Editing a nanobody against a DUF4942 domain-containing protein

The surface that this nanobody covered was a patch of helices and loops on a DUF4942 domain-containing protein from Enterobacteriaceae. It mixed aromatic and aliphatic side chains with charged ones. Every structure and outcome here was predicted by a model, and none was tested by experiment.

Target sequence: EDGIRTMLNLLNDRHKYLSERVYGLFKALSPAHKTNKTNGFSERLIIADCISDFWRDSVSVNYRKEDYIDDLRVMLHFFAHKEFITINRTAEMLSAAYRANDCQTGDWMNVDGNLMRVKMFKNGNVHFEIHPDVAWKLNEVLA

Starting nanobody: EVQLVESGGGLVQAGGSLRLSCVASGIDFENSILAWYRQPPGNERDWVATIILDMTSSADSVKGRFTVSRDNAKNTLYLQMNSLEPEDTATYYCWDYFHNIWGQGTLVTVSS

Residues are numbered sequentially along each chain, not by an antibody scheme. At the start, the binder's CDR1 reached target Y17, CDR2 lay over target L18, M75, F78 and F79, and CDR3 met target R21, D71, V74 and F84. Each step was made on the baseline, the best design up to that point.

The first step was T56I in CDR2, where the threonine only grazed target F78 and H81. Our calculations indicated that the edit was about neutral toward complex formation, and the baseline stayed. The isoleucine merely brushed F78, while binder D28 lost its contact with target Y17. Position 56 probably lay too far toward the rim for added hydrophobicity to count.

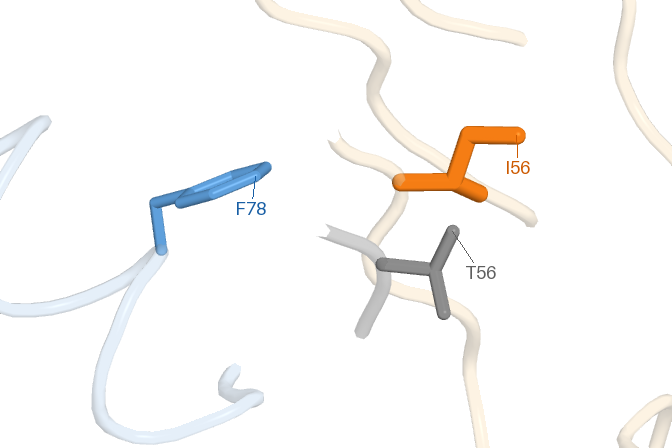
T56I beside target F78, with the old side chain in gray, the new one in orange and the target in blue. Only one of the repeated predictions is pictured each time, with dashes for its possible hydrogen bonds; a bond that most other predictions lack is treated as absent in the text.

The next step combined I52E and S57Y in CDR2. I52 had rested on target L18, M75 and F78, while S57 lay against F78 and hydrogen-bonded to its backbone and to target H81. Set against this variant, the baseline was predicted to be the better binder, and it was kept. The model could not place the variant reliably. Burying a carboxylate among nonpolar side chains is costly, and a tyrosine might have crowded the serine's place, but the two effects were not separated.

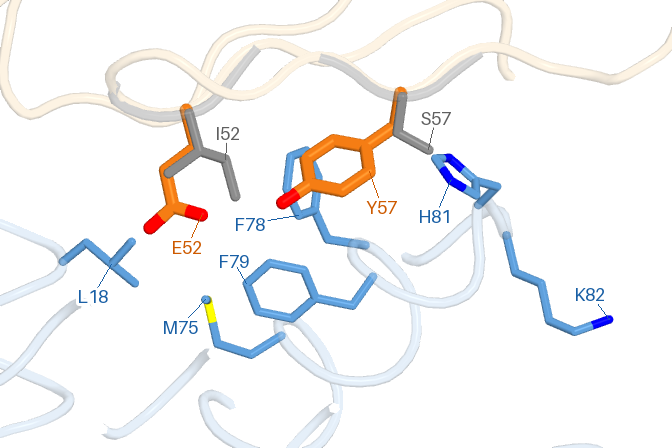
I52E and S57Y laid onto the baseline pose, near target L18, M75, F78 and H81.

Then D28S, S32Y and I33V were made together in CDR1. D28 had touched target Y17, S32 had no lasting contact, and I33 leaned on target F84. In the calculations, the set appeared to compromise binding, and it was dropped. No dependable complex emerged. The shorter valine may have withdrawn from F84, or the tyrosine may have disturbed the loop, though no single edit could be blamed.

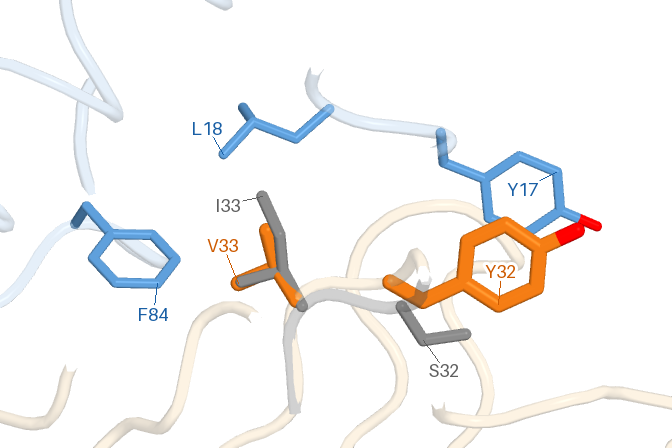
S32Y and I33V superimposed on the baseline pose, with target Y17, L18 and F84.

N31Q lengthened a CDR1 side chain that sat against target Y17. The variant was predicted to bind more strongly, and it became the baseline. Q31 kept the Y17 contact, formed a backbone-to-backbone hydrogen bond with target L18, and hydrogen-bonded to target S19, including its backbone. Framework Y37 of the binder also gained a hydrogen bond to target E83. The extra methylene probably let the amide reach partners that asparagine could not, with the loop settling closer to the target.

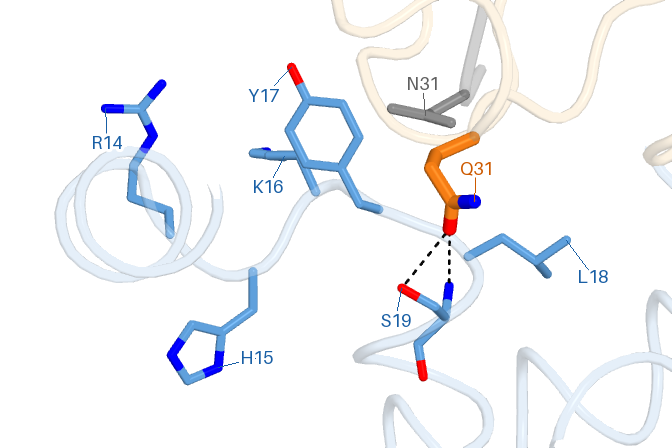
N31Q alongside target Y17, L18 and S19.

L53S replaced a CDR2 leucine that lay on target L18. With this edit, the predicted affinity fell steeply, and the baseline stood. The variant had no well-defined position on the target. Serine is small and polar, so it probably left an important hydrophobic contact unfilled.

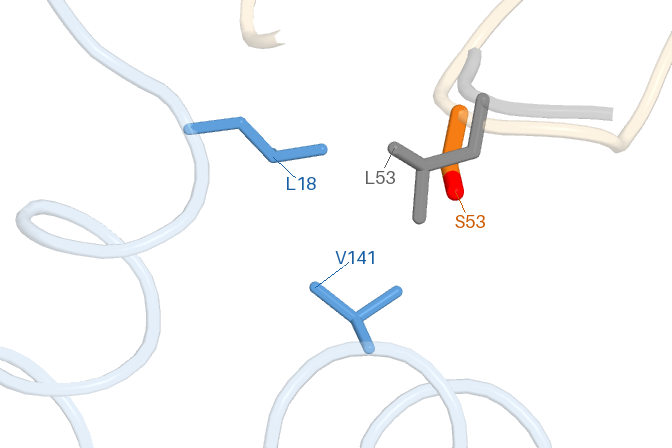
L53S overlaid on the baseline pose, next to target L18 and V141.

I51K changed a nearby CDR2 residue that made only glancing contact with target F78. The lysine form was expected to grip the target far less tightly, and it was set aside. No trustworthy binding geometry was found, and so marginal a contact did not explain the loss. This position usually points into a nanobody's own core, so a charge there may have unsettled the support for CDR2.

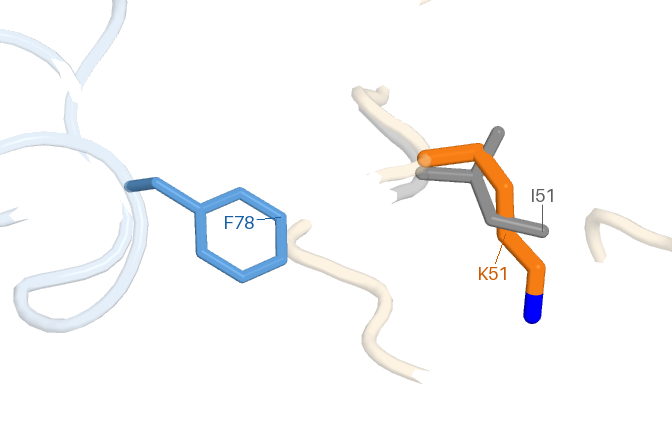
I51K placed on the baseline pose, with target F78.

Another step paired L53P with S57R. L53 touched target L18, and S57 both contacted and hydrogen-bonded to target F78 and H81. Our calculations indicated that the pair strongly disfavored complex formation, so it was not kept. The variant's placement was uncertain. Proline restricts the backbone and lacks leucine's reach, while arginine would have brought bulk and positive charge near target K82. Either might have been enough.

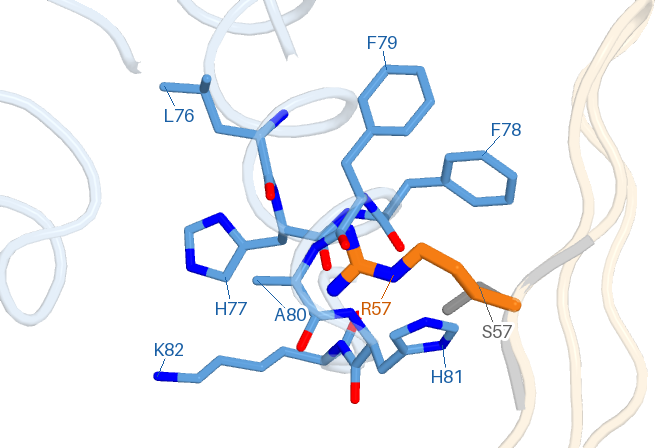
S57R laid onto the baseline pose, among target F78, F79, H81 and K82.

M55L and S58A in CDR2 came next, with F98Y in CDR3. M55 lay across target F78, F79 and K137, S58 skimmed target H81, and F98 nestled among target K16, Y17, L18 and R21. The baseline was predicted to outperform this variant by a wide margin, and it remained. The model settled on no convincing complex. A hydroxyl may have fitted poorly in the enclosed site of F98, or a branched leucine may have fitted worse than methionine, but the step could not tell these apart.

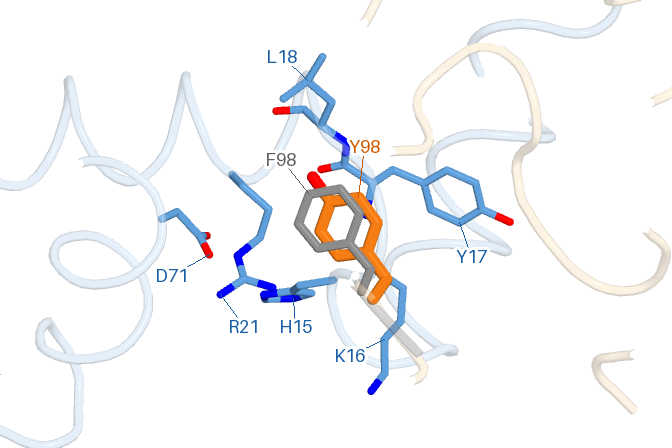
F98Y superimposed on the baseline pose, with target K16, Y17, L18, R21 and D71.

The following step made I52L, S57G and S58A, all in CDR2. In this baseline, I52 rested on target F78, S57 held its hydrogen bonds to target F78 and H81, and S58 was only just within reach of H81. In the model, the set appeared to boost binding, and all three edits were carried forward. L52 covered both F78 and F79, whereas G57 and A58 had only faint contacts around target K82.

The rest of the interface shifted too. Binder W47 moved from target H81 to F84, M55 reached K82, Y37 lost its contacts with target E83 and I85, and D60 came near the like-charged E83. Leucine's shape and the room freed by glycine may have let the loop seat better, though no edit could be credited alone. The hydrogen bonds of S57 were evidently dispensable here, and S58A, present in the previous step too, was not harmful in every setting.

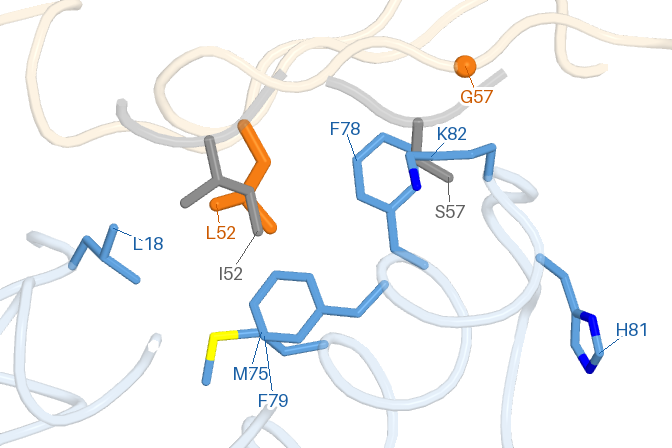
I52L and S57G against target F78, F79, H81 and K82.

T50L in CDR2 was then tried with Y97F in CDR3. T50 sat on target F78 and F84, and Y97 lay on target V74 and F84 while hydrogen-bonding to target D71. The variant was computed to bind much less strongly, and the baseline was retained. It could not be positioned with any certainty. Phenylalanine lacks the hydroxyl that probably served D71, and leucine may have been too large for the threonine's space. Neither edit was tested alone.

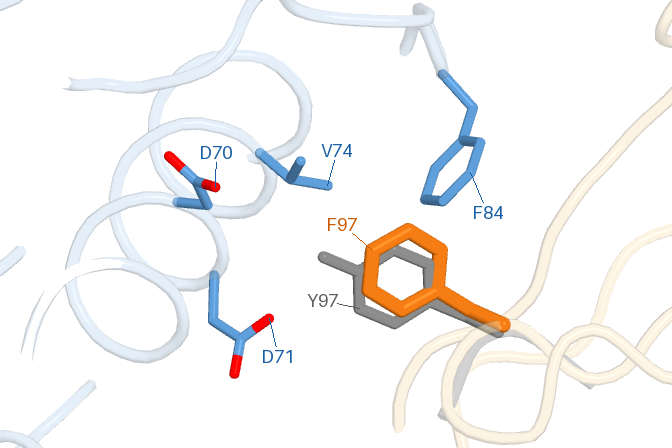
Y97F overlaid on the baseline pose, facing target D70, D71, V74 and F84.

D28L changed a CDR1 aspartate that touched target Y17 and bonded to it through its own backbone. With this edit, the modelled affinity stayed about where it was, and the baseline did not change. L28 kept both interactions, and binder M55 picked up a contact with target K137. A backbone hydrogen bond does not need a particular side chain, which probably explained why leucine served as well as aspartate.

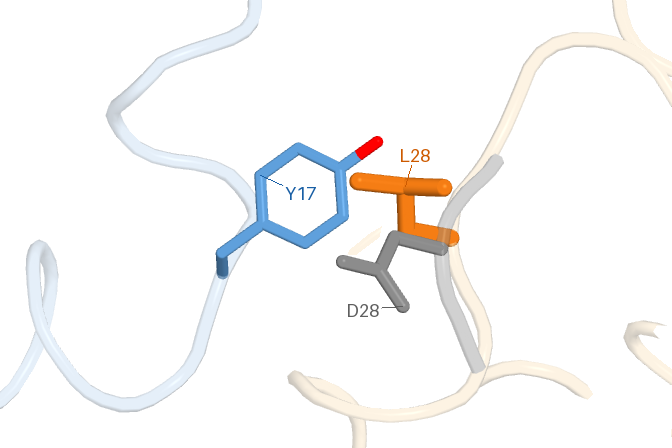
D28L next to target Y17.

F29V in CDR1 was combined with M55E in CDR2. F29 had no persistent contact, while M55 lay against target F78, F79 and K82. This form was predicted to grip the target more tightly, and it became the baseline. E55 gave up F78, stayed on F79 and K82, and formed salt bridges with target K82 and K137. V29 stayed clear of the target, but binder D28 and Q31 left Y17 for target H15, with Q31 also touching K16. Charge pairing at the edge of the hydrophobic patch was the likelier reason for the gain, although an indirect effect of V29 could not be excluded.

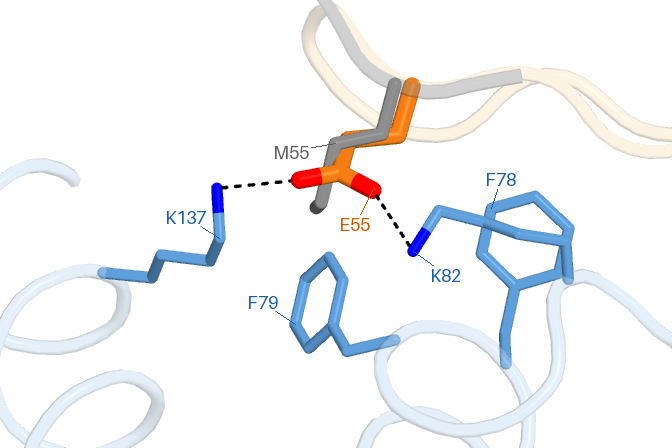
M55E with target F78, F79, K82 and K137.

D28Y was next made together with L53P. D28 now touched target H15, and L53 lay on target L18 and V141. Our calculations indicated that these edits heavily disfavored complex formation, and they were discarded. No reliable arrangement was obtained. The tyrosine's share was unknown, but every variant that lost L53 had fared very badly, which pointed to the proline.

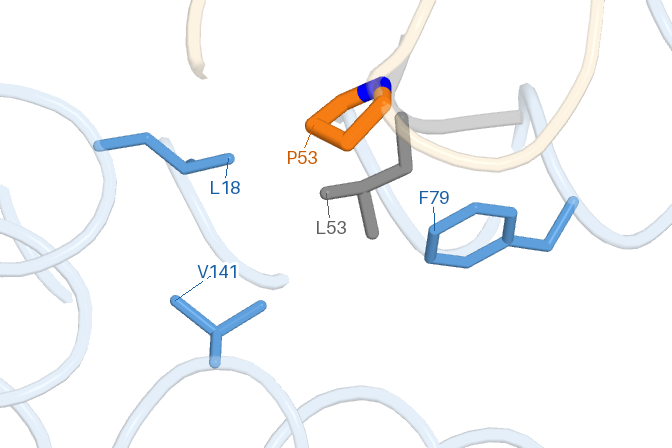
L53P placed on the baseline pose, near target L18, F79 and V141.

H99N altered a CDR3 histidine that leaned on target Y17. The baseline was predicted to be outperformed by this variant, which took its place. N99 lay against target K16 and hydrogen-bonded to its backbone. Binder Q31 returned to Y17, F98 regained K16, and V2 took over the H15 contact from D28 and Q31. The compact amide probably suited the exposed backbone of this loop, and may have freed room around Y17.

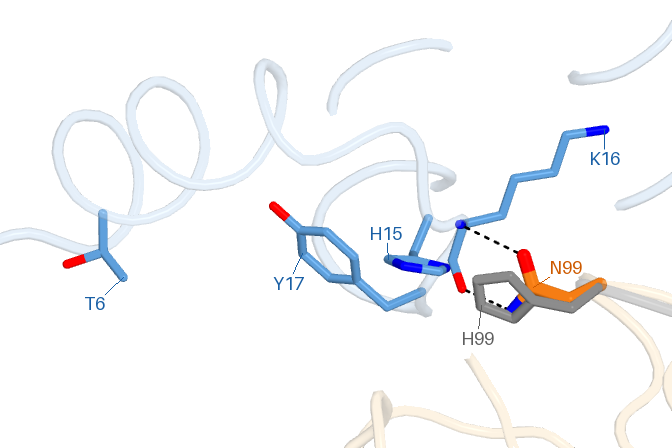
H99N beside target H15, K16 and Y17.

L52F enlarged the CDR2 residue that by now touched target L18, M75, F78 and F79. In the calculations, the edit appeared to weaken binding, so leucine stayed. F52 met the same residues, but contacts moved elsewhere. Binder V2 lost target H15 and F98 lost K16, while Q31 traded Y17 for K16 and gained a bond to the L18 backbone, and I27 reached Y17. The rigid ring may have fitted less well and nudged the binder, although the contacts alone did not settle the cause.

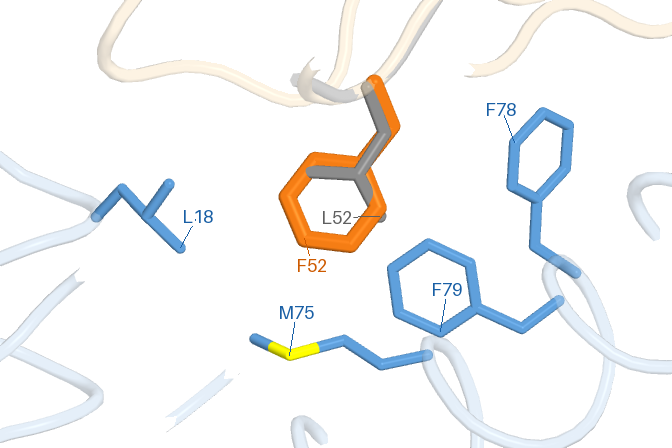
L52F among target L18, M75, F78 and F79.

The best design overall carried F29V, N31Q, I52L, M55E, S57G, S58A and H99N. It was predicted to bind far better than the starting nanobody, and its interface was modelled with confidence.

Final nanobody: EVQLVESGGGLVQAGGSLRLSCVASGIDVEQSILAWYRQPPGNERDWVATILLDETGAADSVKGRFTVSRDNAKNTLYLQMNSLEPEDTATYYCWDYFNNIWGQGTLVTVSS

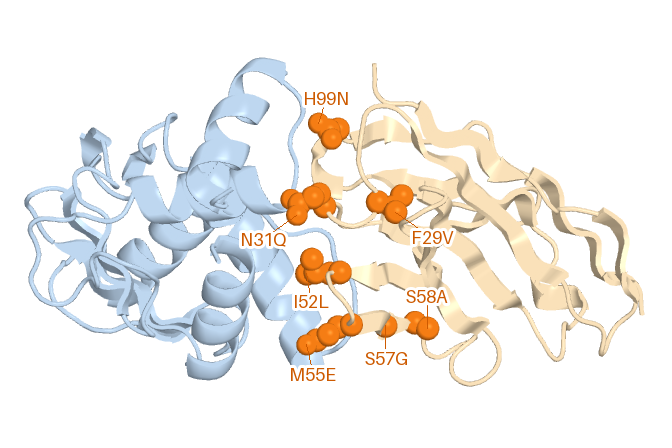
The whole final complex, with the target in pale blue, the binder in pale orange and the side chains that differ from the start as orange spheres.

For this target, the predictions favored a hydrophobic center with polar partners around it. Leucines at binder positions 52 and 53 covered target L18, M75, F78, F79 and V141, while I33, W47, T50, W95 and Y97 gathered around target F84. Amides at binder positions 31 and 99 hydrogen-bonded to the target stretch from K16 to S19, and each was favored as a single edit. Glutamate at 55, facing target K82 and K137, and glycine at 57 were favored only in combination with other edits. Y97, bonded to target D71, and F98, beside target R21, seemed best left alone, though neither was changed in isolation.

The predictions argued against replacing binder L53, putting lysine at 51 or enlarging 52 to phenylalanine. Less directly, they argued against a charge at 52 and bulky side chains at 57. Added hydrophobicity at 28 or 56 brought no predicted gain.